# Shaping a minibinder against a phosphohistidine phosphatase

The starting design is a 74-residue minibinder with two helices, set against a phosphohistidine phosphatase from the Bacteroidota/Chlorobiota group. Every structure and outcome here is a computed prediction, not a laboratory measurement.

Target sequence: MRYKEFLPFLFLLTFIYTSSVFAQTQVAEQNQEPTIILFRHAEKLDSSRDPDLSSIGFERSNTLFHMLKDLEITAIYSTSYKRTMQTIQPLADSLELPVNPYDARDLSGFAEMLKETTGVILVSGHSNTTPTLTSLILGYEVAKINEDEYDNLFIITSASTNPVLTKLRYPTFY

Starting binder: DDDDDDDDDDEELEALLEQMTRAKRAFFRALAAYQKAIAAGSADVRRLRRELAKFSRQYMELLYQVNLALDPMD

Predicted complex (target, then binder):
Amino acid sequence: MRYKEFLPFLFLLTFIYTSSVFAQTQVAEQNQEPTIILFRHAEKLDSSRDPDLSSIGFERSNTLFHMLKDLEITAIYSTSYKRTMQTIQPLADSLELPVNPYDARDLSGFAEMLKETTGVILVSGHSNTTPTLTSLILGYEVAKINEDEYDNLFIITSASTNPVLTKLRYPTFY
Amino acid sequence: DDDDDDDDDDEELEALLEQMTRAKRAFFRALAAYQKAIAAGSADVRRLRRELAKFSRQYMELLYQVNLALDPMD
């Protein structure tokens, strides 16, 4: 009697355990897919070598903060210019995250690194580097940003396995 | 042949690129340590974030200096 009851019970416990491990593995894999949000720096004050943002540019930076502040952002990247850093500075300050550098002379290496990273990643860049980097992550070319456009938002989900682009425009509200 | 100004400029750029390479390595070590601590739920996350912030600033500064030496971007 006890051996006959043990055999079905052991099979049920093994099935329950393996099903639970499989479900946890699937959830962990989904949560590890990077989401990468890329944008050009906001409006600049002038055409000097390393300008500050204009007043409209600071309004755009604050709009971006309000749009993204409730995401579970895990990393912030920028090139080394004031305009790109100032665009994401309200988010970096509020989240207490460092602004990590990237080298725009090696966008291929940076794209590969981003695909291996987990979480929600913000990337502040330029009218030329932002669509180039987006294209490298996607594996196909996206449209260029016009020099008068500061409101493009590129959202790549599932960036390590099956990247999907959502492209939006975001106005200033201030 | 007395083209010392060109030799000095090359040496300055080479030294700057060496400094940037060292700062880049230190940054990526700090980034990897921070990301590992996040994944492990380590008590060290806040300390490693502060260290990452330090190395991010050092690498960012040298990237800026290199960009000035080579030409501005957009």

The binder's second helix supplies most of the interface. Its R49, L52, S56, Y59, M60 and L63 follow the target loop from P98 to D103, while its Y64, N67, L68 and L70 meet the loops bearing target R49, D50, S80 and R105. From the first helix, F27 rests on target N100 and P101, and F28 on target M113. This design is our first reference, the best so far against which each variant is judged.

## Y34→H/L63→F

Binder Y34 grazes target L97, and L63 lies against target P101 and D103. Would Y34→H/L63→F make binding any different from the reference?

Yes, it is predicted to be far weaker, and no reliable pose emerges. A rigid ring may crowd the site that leucine fits, though either change could be responsible.

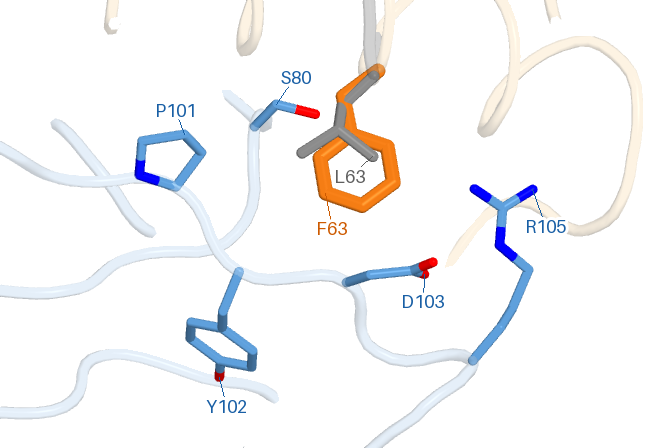
L63→F near target S80, P101, D103 and R105, with the old side chain gray, the new one orange and target residues blue. Each close-up shows one of several predicted models, with close polar atoms joined by dashes; the description keeps to bonds found in a majority of the models.

## F27→L/Y64→E/D74→N

Binder F27 covers target N100 and P101, Y64 hydrogen-bonds to target D50 and S80, and D74 skims target H41, R83, H126 and N128. After F27→L/Y64→E/D74→N, how well does this binder bind?

Probably far less well, as the prediction cannot place it with confidence. Two aromatic contacts are removed together, and glutamate could be repelled by target D50.

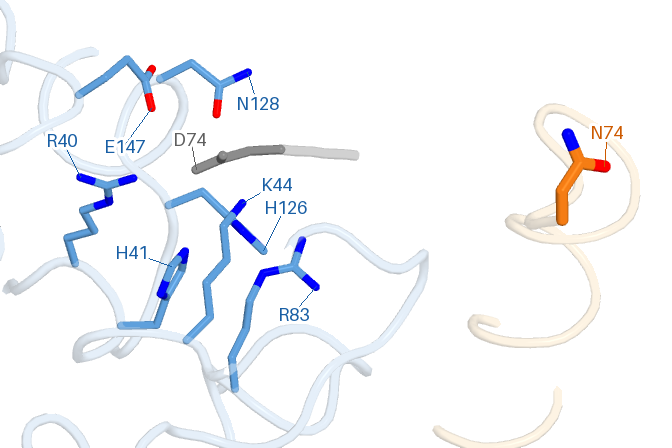
D74→N laid onto the earlier pose, near target H41, R83, H126 and N128.

## S56→K/L63→E

Binder S56 hydrogen-bonds to target N100, and L63 meets target P101 and D103. Does S56→K/L63→E strengthen or weaken the complex?

It greatly weakens the modelled complex, leaving no dependable arrangement. Lysine may be too long for the serine's space, and glutamate would bring negative charge beside target D103.

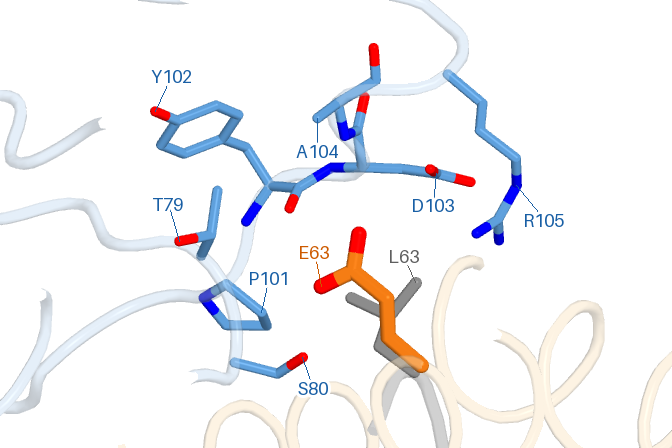
L63→E laid onto the earlier pose, near target S80, P101, D103 and R105.

## F27→W/S56→A/L68→M

Binder F27 and S56 both contact target N100, while L68 leans on target R49. Does the F27→W/S56→A/L68→M variant lose affinity?

No, it gains predicted affinity and becomes the reference. W27 keeps the old contacts, reaches target Y77 and M113, and hydrogen-bonds to target N100. A56 gives up the serine's bond, and M68 touches target Y81 as well as R49. The broad indole, which also offers a hydrogen-bond donor, plausibly helps, but the gain belongs to all three changes together.

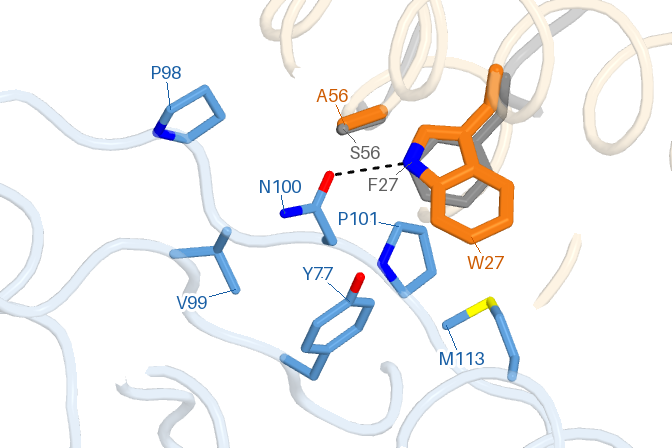
F27→W/S56→A with target Y77, N100, P101 and M113.

## Q35→A/A56→I

Binder Q35 brushes target Y77 and T117, and A56 just reaches target V99, N100 and P101. Would Q35→A/A56→I alter binding?

Yes, much weaker binding is expected, with no convincing pose. Alanine's light contact need not mean spare room, and branched isoleucine may collide with the loop. Losing Q35 could also matter.

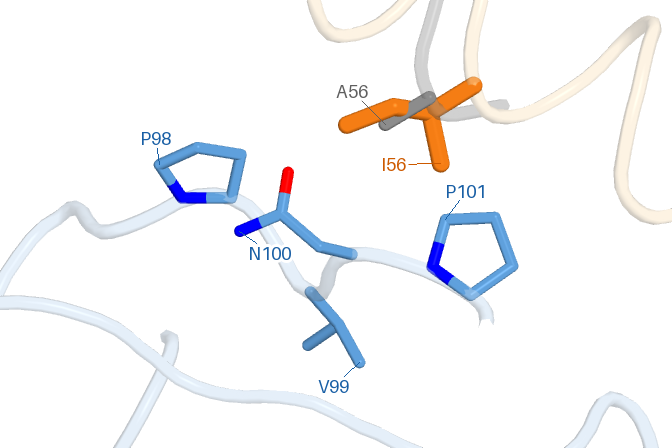
A56→I beside target P98, V99, N100 and P101.

## A56→S/Y64→R

Binder A56 sits lightly by target N100, while Y64 presses on target D50 and S80 and hydrogen-bonds to the former. After A56→S/Y64→R, how well does the binder hold?

Less well than before, by prediction. S56 regains its bond to target N100, but R64 only grazes target S80 and forms no salt bridge with target D50. Losing the tyrosine's ring and hydroxyl seems the likelier cost.

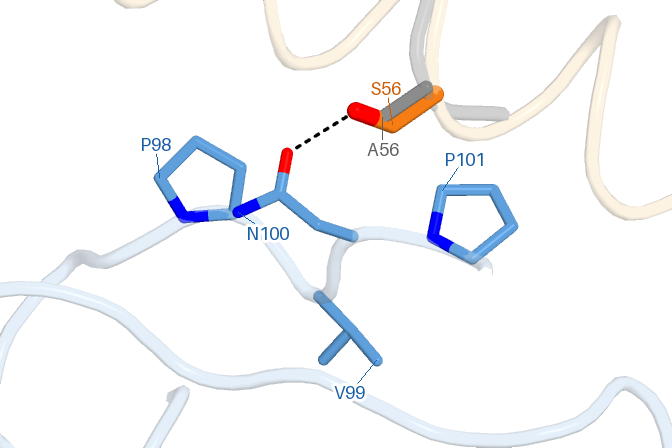
A56→S beside target P98, V99, N100 and P101.

## Y59→A/N67→Q

Binder Y59 rests on target P101, and N67 hydrogen-bonds to target S80 and R105. Does Y59→A/N67→Q tighten or loosen the complex?

It is predicted to do neither, so the reference stays. A59 hardly reaches target P101, Q67 packs and hydrogen-bonds with target Y81, and L63 picks up target S80. Either the old contacts are dispensable or the new ones compensate.

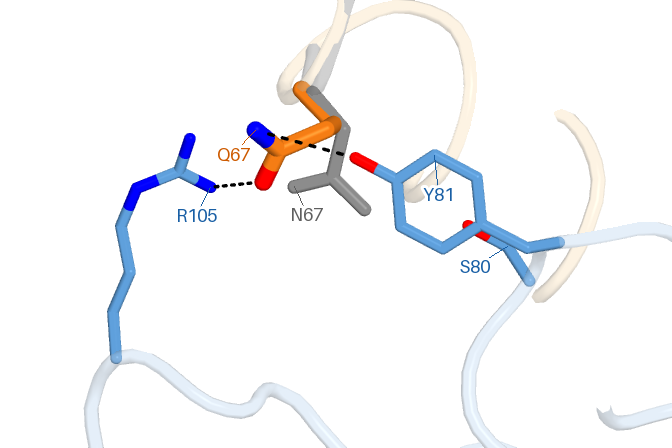
N67→Q with target S80, Y81 and R105.

## R49→Q/L63→F/V66→I

The binder's R49 lies on target P98, L63 meets target D103, and V66 skims target R105. Does the R49→Q/L63→F/V66→I variant lose affinity?

Yes, predicted affinity falls sharply, and the pose is uncertain. Phenylalanine at 63 has now appeared in two large losses with different partners, which suggests, without proving, that it fits poorly.

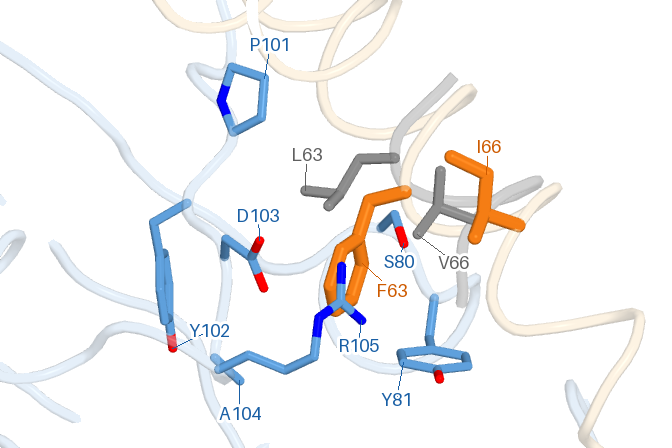
L63→F/V66→I laid onto the earlier pose, near target S80, P101, D103 and R105.

## Q35→I/N67→M

Binder Q35 lightly touches target Y77 and T117, and N67 bonds to target S80 and R105. Would Q35→I/N67→M leave the binder binding any differently?

Yes, far more weakly in the prediction, and in another pose. I35 now lies among the target's M67, L68, L71, L153, I155 and L168, while the binder's M67 finds no lasting partner. Removing a polar anchor while adding a greasy side chain may favor this other placement.

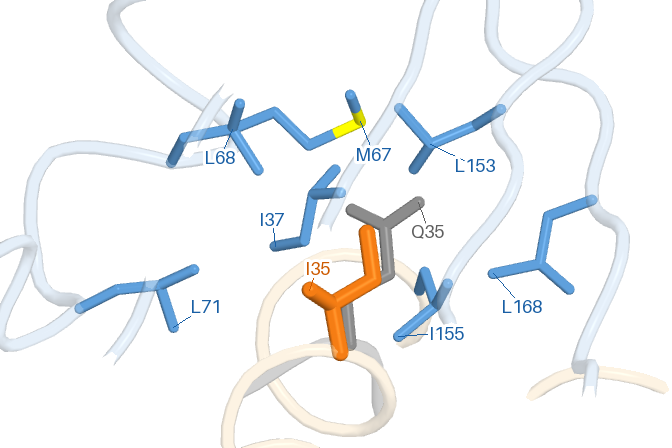
Q35→I with the old binder laid onto the new pose, near target M67, L68, L71, L153, I155 and L168.

## F28→L/D74→H

Binder F28 sits against target M113, while D74 has no consistent contact in this reference. After F28→L/D74→H, how well does this binder bind?

Probably better, according to the prediction, and both changes carry forward into the new reference. L28 only brushes target M113, but H74 settles against target R49. Histidine's flat ring may suit the arginine, although neither change is tested alone.

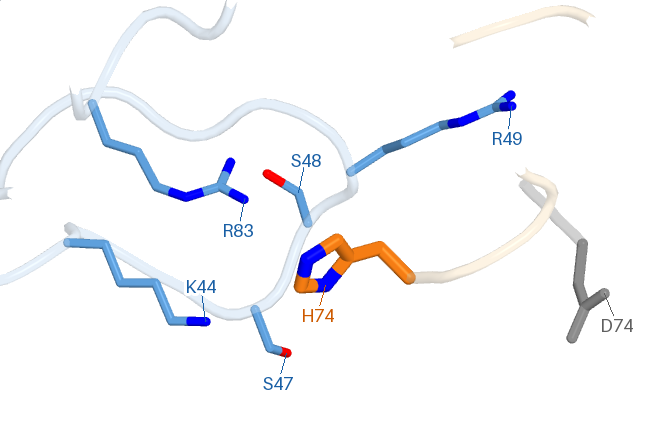
D74→H with the old binder laid onto the new pose, near target K44, R49 and R83.

## D7→P/A15→V/M73→P

Binder D7 and A15 have no regular target partners, and M73 grazes target R49. Does D7→P/A15→V/M73→P strengthen or weaken the complex?

Neither, as modelled, and the reference stands. P73 lies more fully against target R49, while P7 and V15 remain unengaged. These positions seem peripheral.

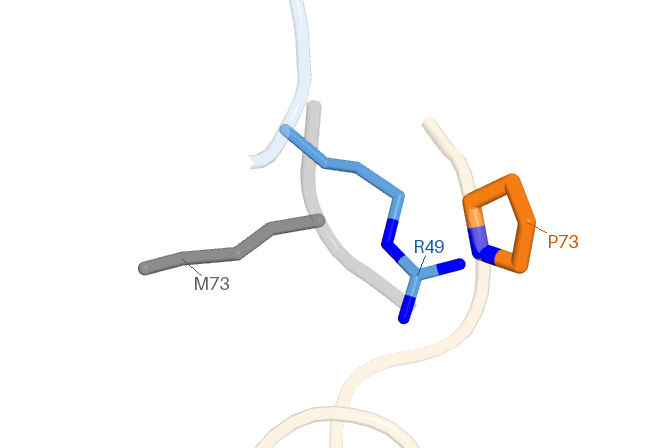
M73→P beside target R49, with the old binder laid onto the new pose.

## W27→F/L63→S

Binder W27 spans target Y77, N100, P101 and M113, and L63 meets target D103. Does the W27→F/L63→S variant give up affinity?

Yes, a large loss is predicted. F27 retains only the packing against target N100 and P101. S63 bonds to target S80, and M73 gains backbone bonds with target Y81 and R83. However, Y64 stops packing against target D50, N67 loses its bond to target S80, and D71 its bond to target R49. The smaller side chains may let the whole interface shift.

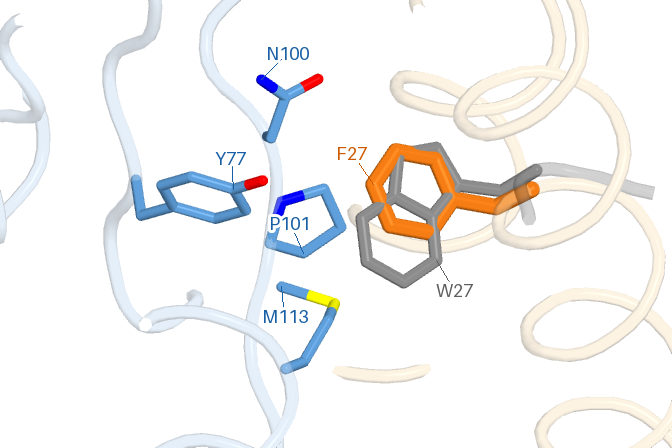
W27→F with target Y77, N100, P101 and M113.

## M60→S/M73→Q

Binder M60 nestles among target S80, M85, V99 and P101, while M73 skims target R49. Would M60→S/M73→Q make any difference to binding?

Essentially none is predicted, and the reference is kept. S60 hydrogen-bonds to target S80 and still touches target P101, while N67 loses its bond to target S80 and Q73 has no stable contact. The new polar bonds may offset the lost packing.

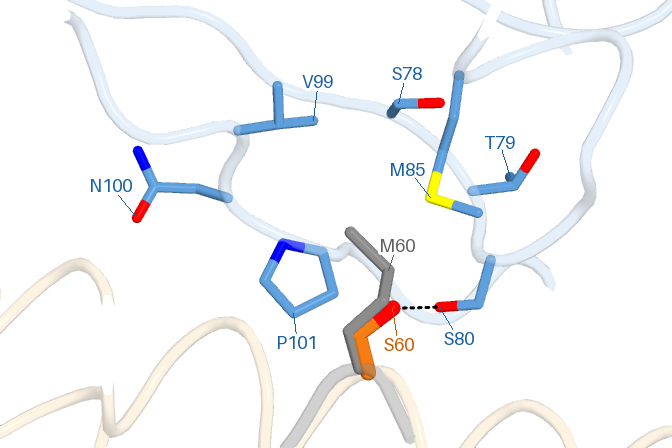
M60→S among target S80, M85, V99 and P101.

## A53→G/M73→P

Binder A53 rests on target P98, and M73 brushes target R49. After A53→G/M73→P, how well does the binder hold?

Probably about as well as before, as computed, so neither change is kept. G53 loses most contact with target P98, while P73 leans on target R49. Both effects may be small, or they may cancel.

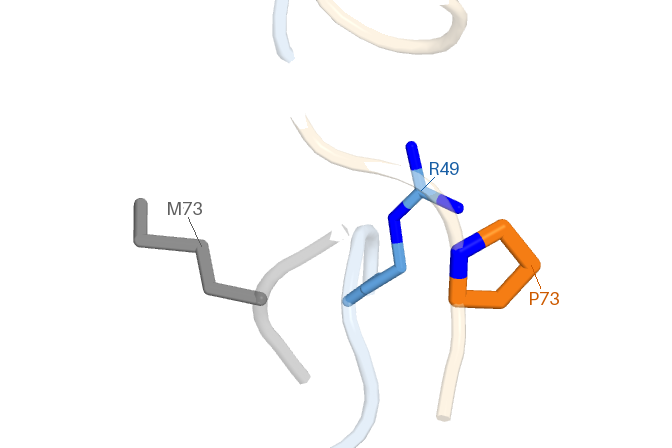
M73→P near target R49, with the old binder laid onto the new pose.

## L28→M/A56→S/Y64→R

Binder L28 grazes target M113, A56 sits by target N100, and Y64 engages target D50 and S80. Does L28→M/A56→S/Y64→R strengthen or weaken the complex?

It weakens the predicted complex. M28 has no lasting contact, and M68 trades target Y81 for target D50. Again S56 bonds to target N100 while R64 scarcely reaches target S80, supporting the inference that opposite charge cannot replace the tyrosine's fit beside target D50.

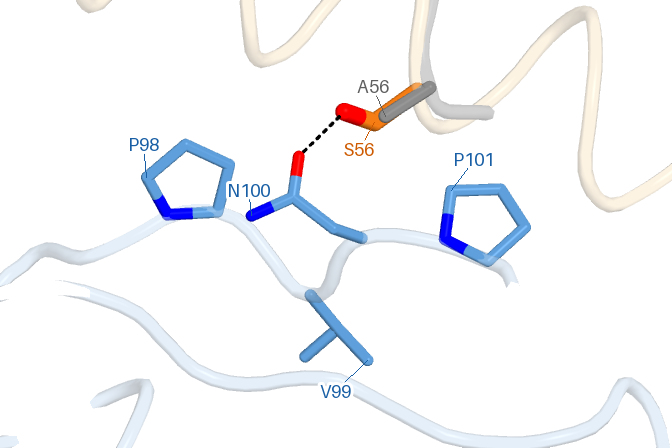
A56→S next to target P98, V99, N100 and P101.

## D5→S/A53→G/M73→P

Binder D5 has no fixed partner, A53 meets target P98, and M73 skims target R49. Does the D5→S/A53→G/M73→P variant lose affinity?

No, predicted affinity is preserved, and the reference stays. S5 remains unengaged, G53 just reaches target P98, and P73 only grazes target R49. With no evident compensation, the alanine's methyl group seems to contribute little.

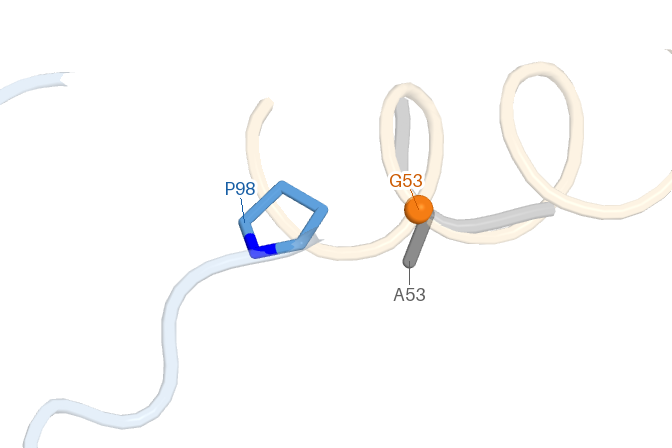
A53→G beside target P98.

## M20→R/D71→P

Binder M20 brushes target R105, and D71 makes a backbone hydrogen bond with target R49. Would M20→R/D71→P shift binding from the reference?

No, about the same binding is expected, and the changes are set aside. Yet R20 forms a salt bridge with target D103, L63 gains target P101, and backbone bonds link P71 to target R105, Y64 to target S80 and N67 to target R49. These contacts do not explain the flat outcome.

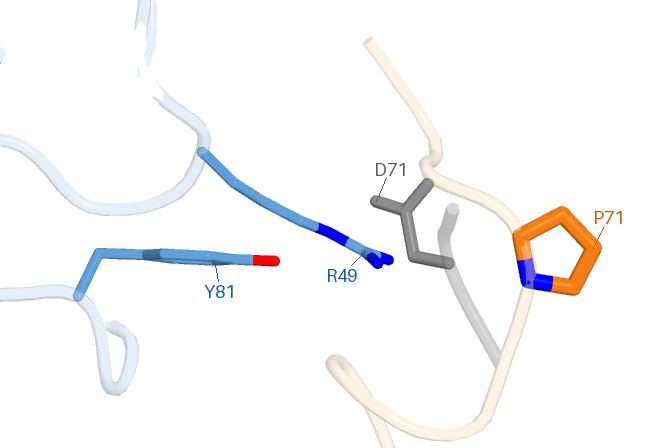
D71→P with target R49 and Y81.

## M20→R/T21→D/M73→P

Binder M20 grazes target R105, M73 grazes target R49, and T21 has no regular partner. After M20→R/T21→D/M73→P, how well does this binder bind?

Probably about as well as the reference, by prediction. R20 again pairs with target D103, P73 rests on target R49, and D21 stays unengaged. The salt bridge may only repay the cost of drawing both charges away from water.

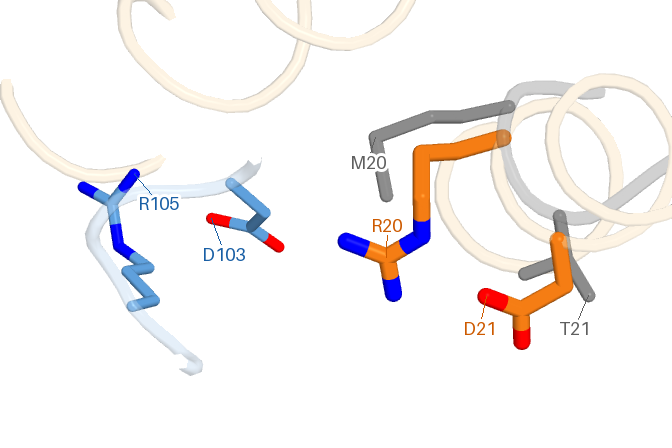
M20→R/T21→D with target D103 and R105.

## F27→W/F28→L/S56→A/L68→M/D74→H

The best design overall carries these five changes. It has a confidently modelled interface and is predicted to bind far better than the start.

Final binder: DDDDDDDDDDEELEALLEQMTRAKRAWLRALAAYQKAIAAGSADVRRLRRELAKFARQYMELLYQVNMALDPMH

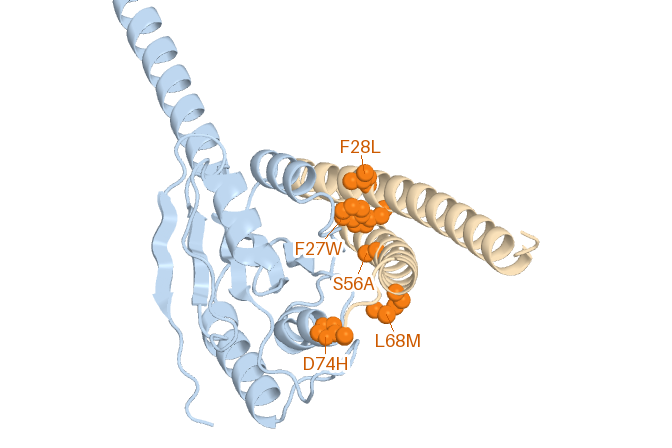
The whole final complex, with the target pale blue, the binder pale orange and side chains that differ from the start as orange spheres.

What, then, does this target want from a binder? The predictions favor tryptophan at binder position 27, bridging target Y77, N100, P101 and M113, and tyrosine at 64 against target D50 and S80. Along the second helix they favor a small residue at 56, leucine at 63 and an amide side chain at 67. Binder M68 and H74 supply packing around target R49. Because changes always come in groups, each preference is an inference.

The predictions tolerate smaller residues at binder positions 53, 59 and 60, and proline or glutamine at 73, but show no reward for a salt bridge to target D103. They disfavor variants that shrink 27, put a long or branched side chain at 56, replace L63 with an aromatic, acidic or small polar residue, put a charge at 64, or make 35 and 67 hydrophobic together.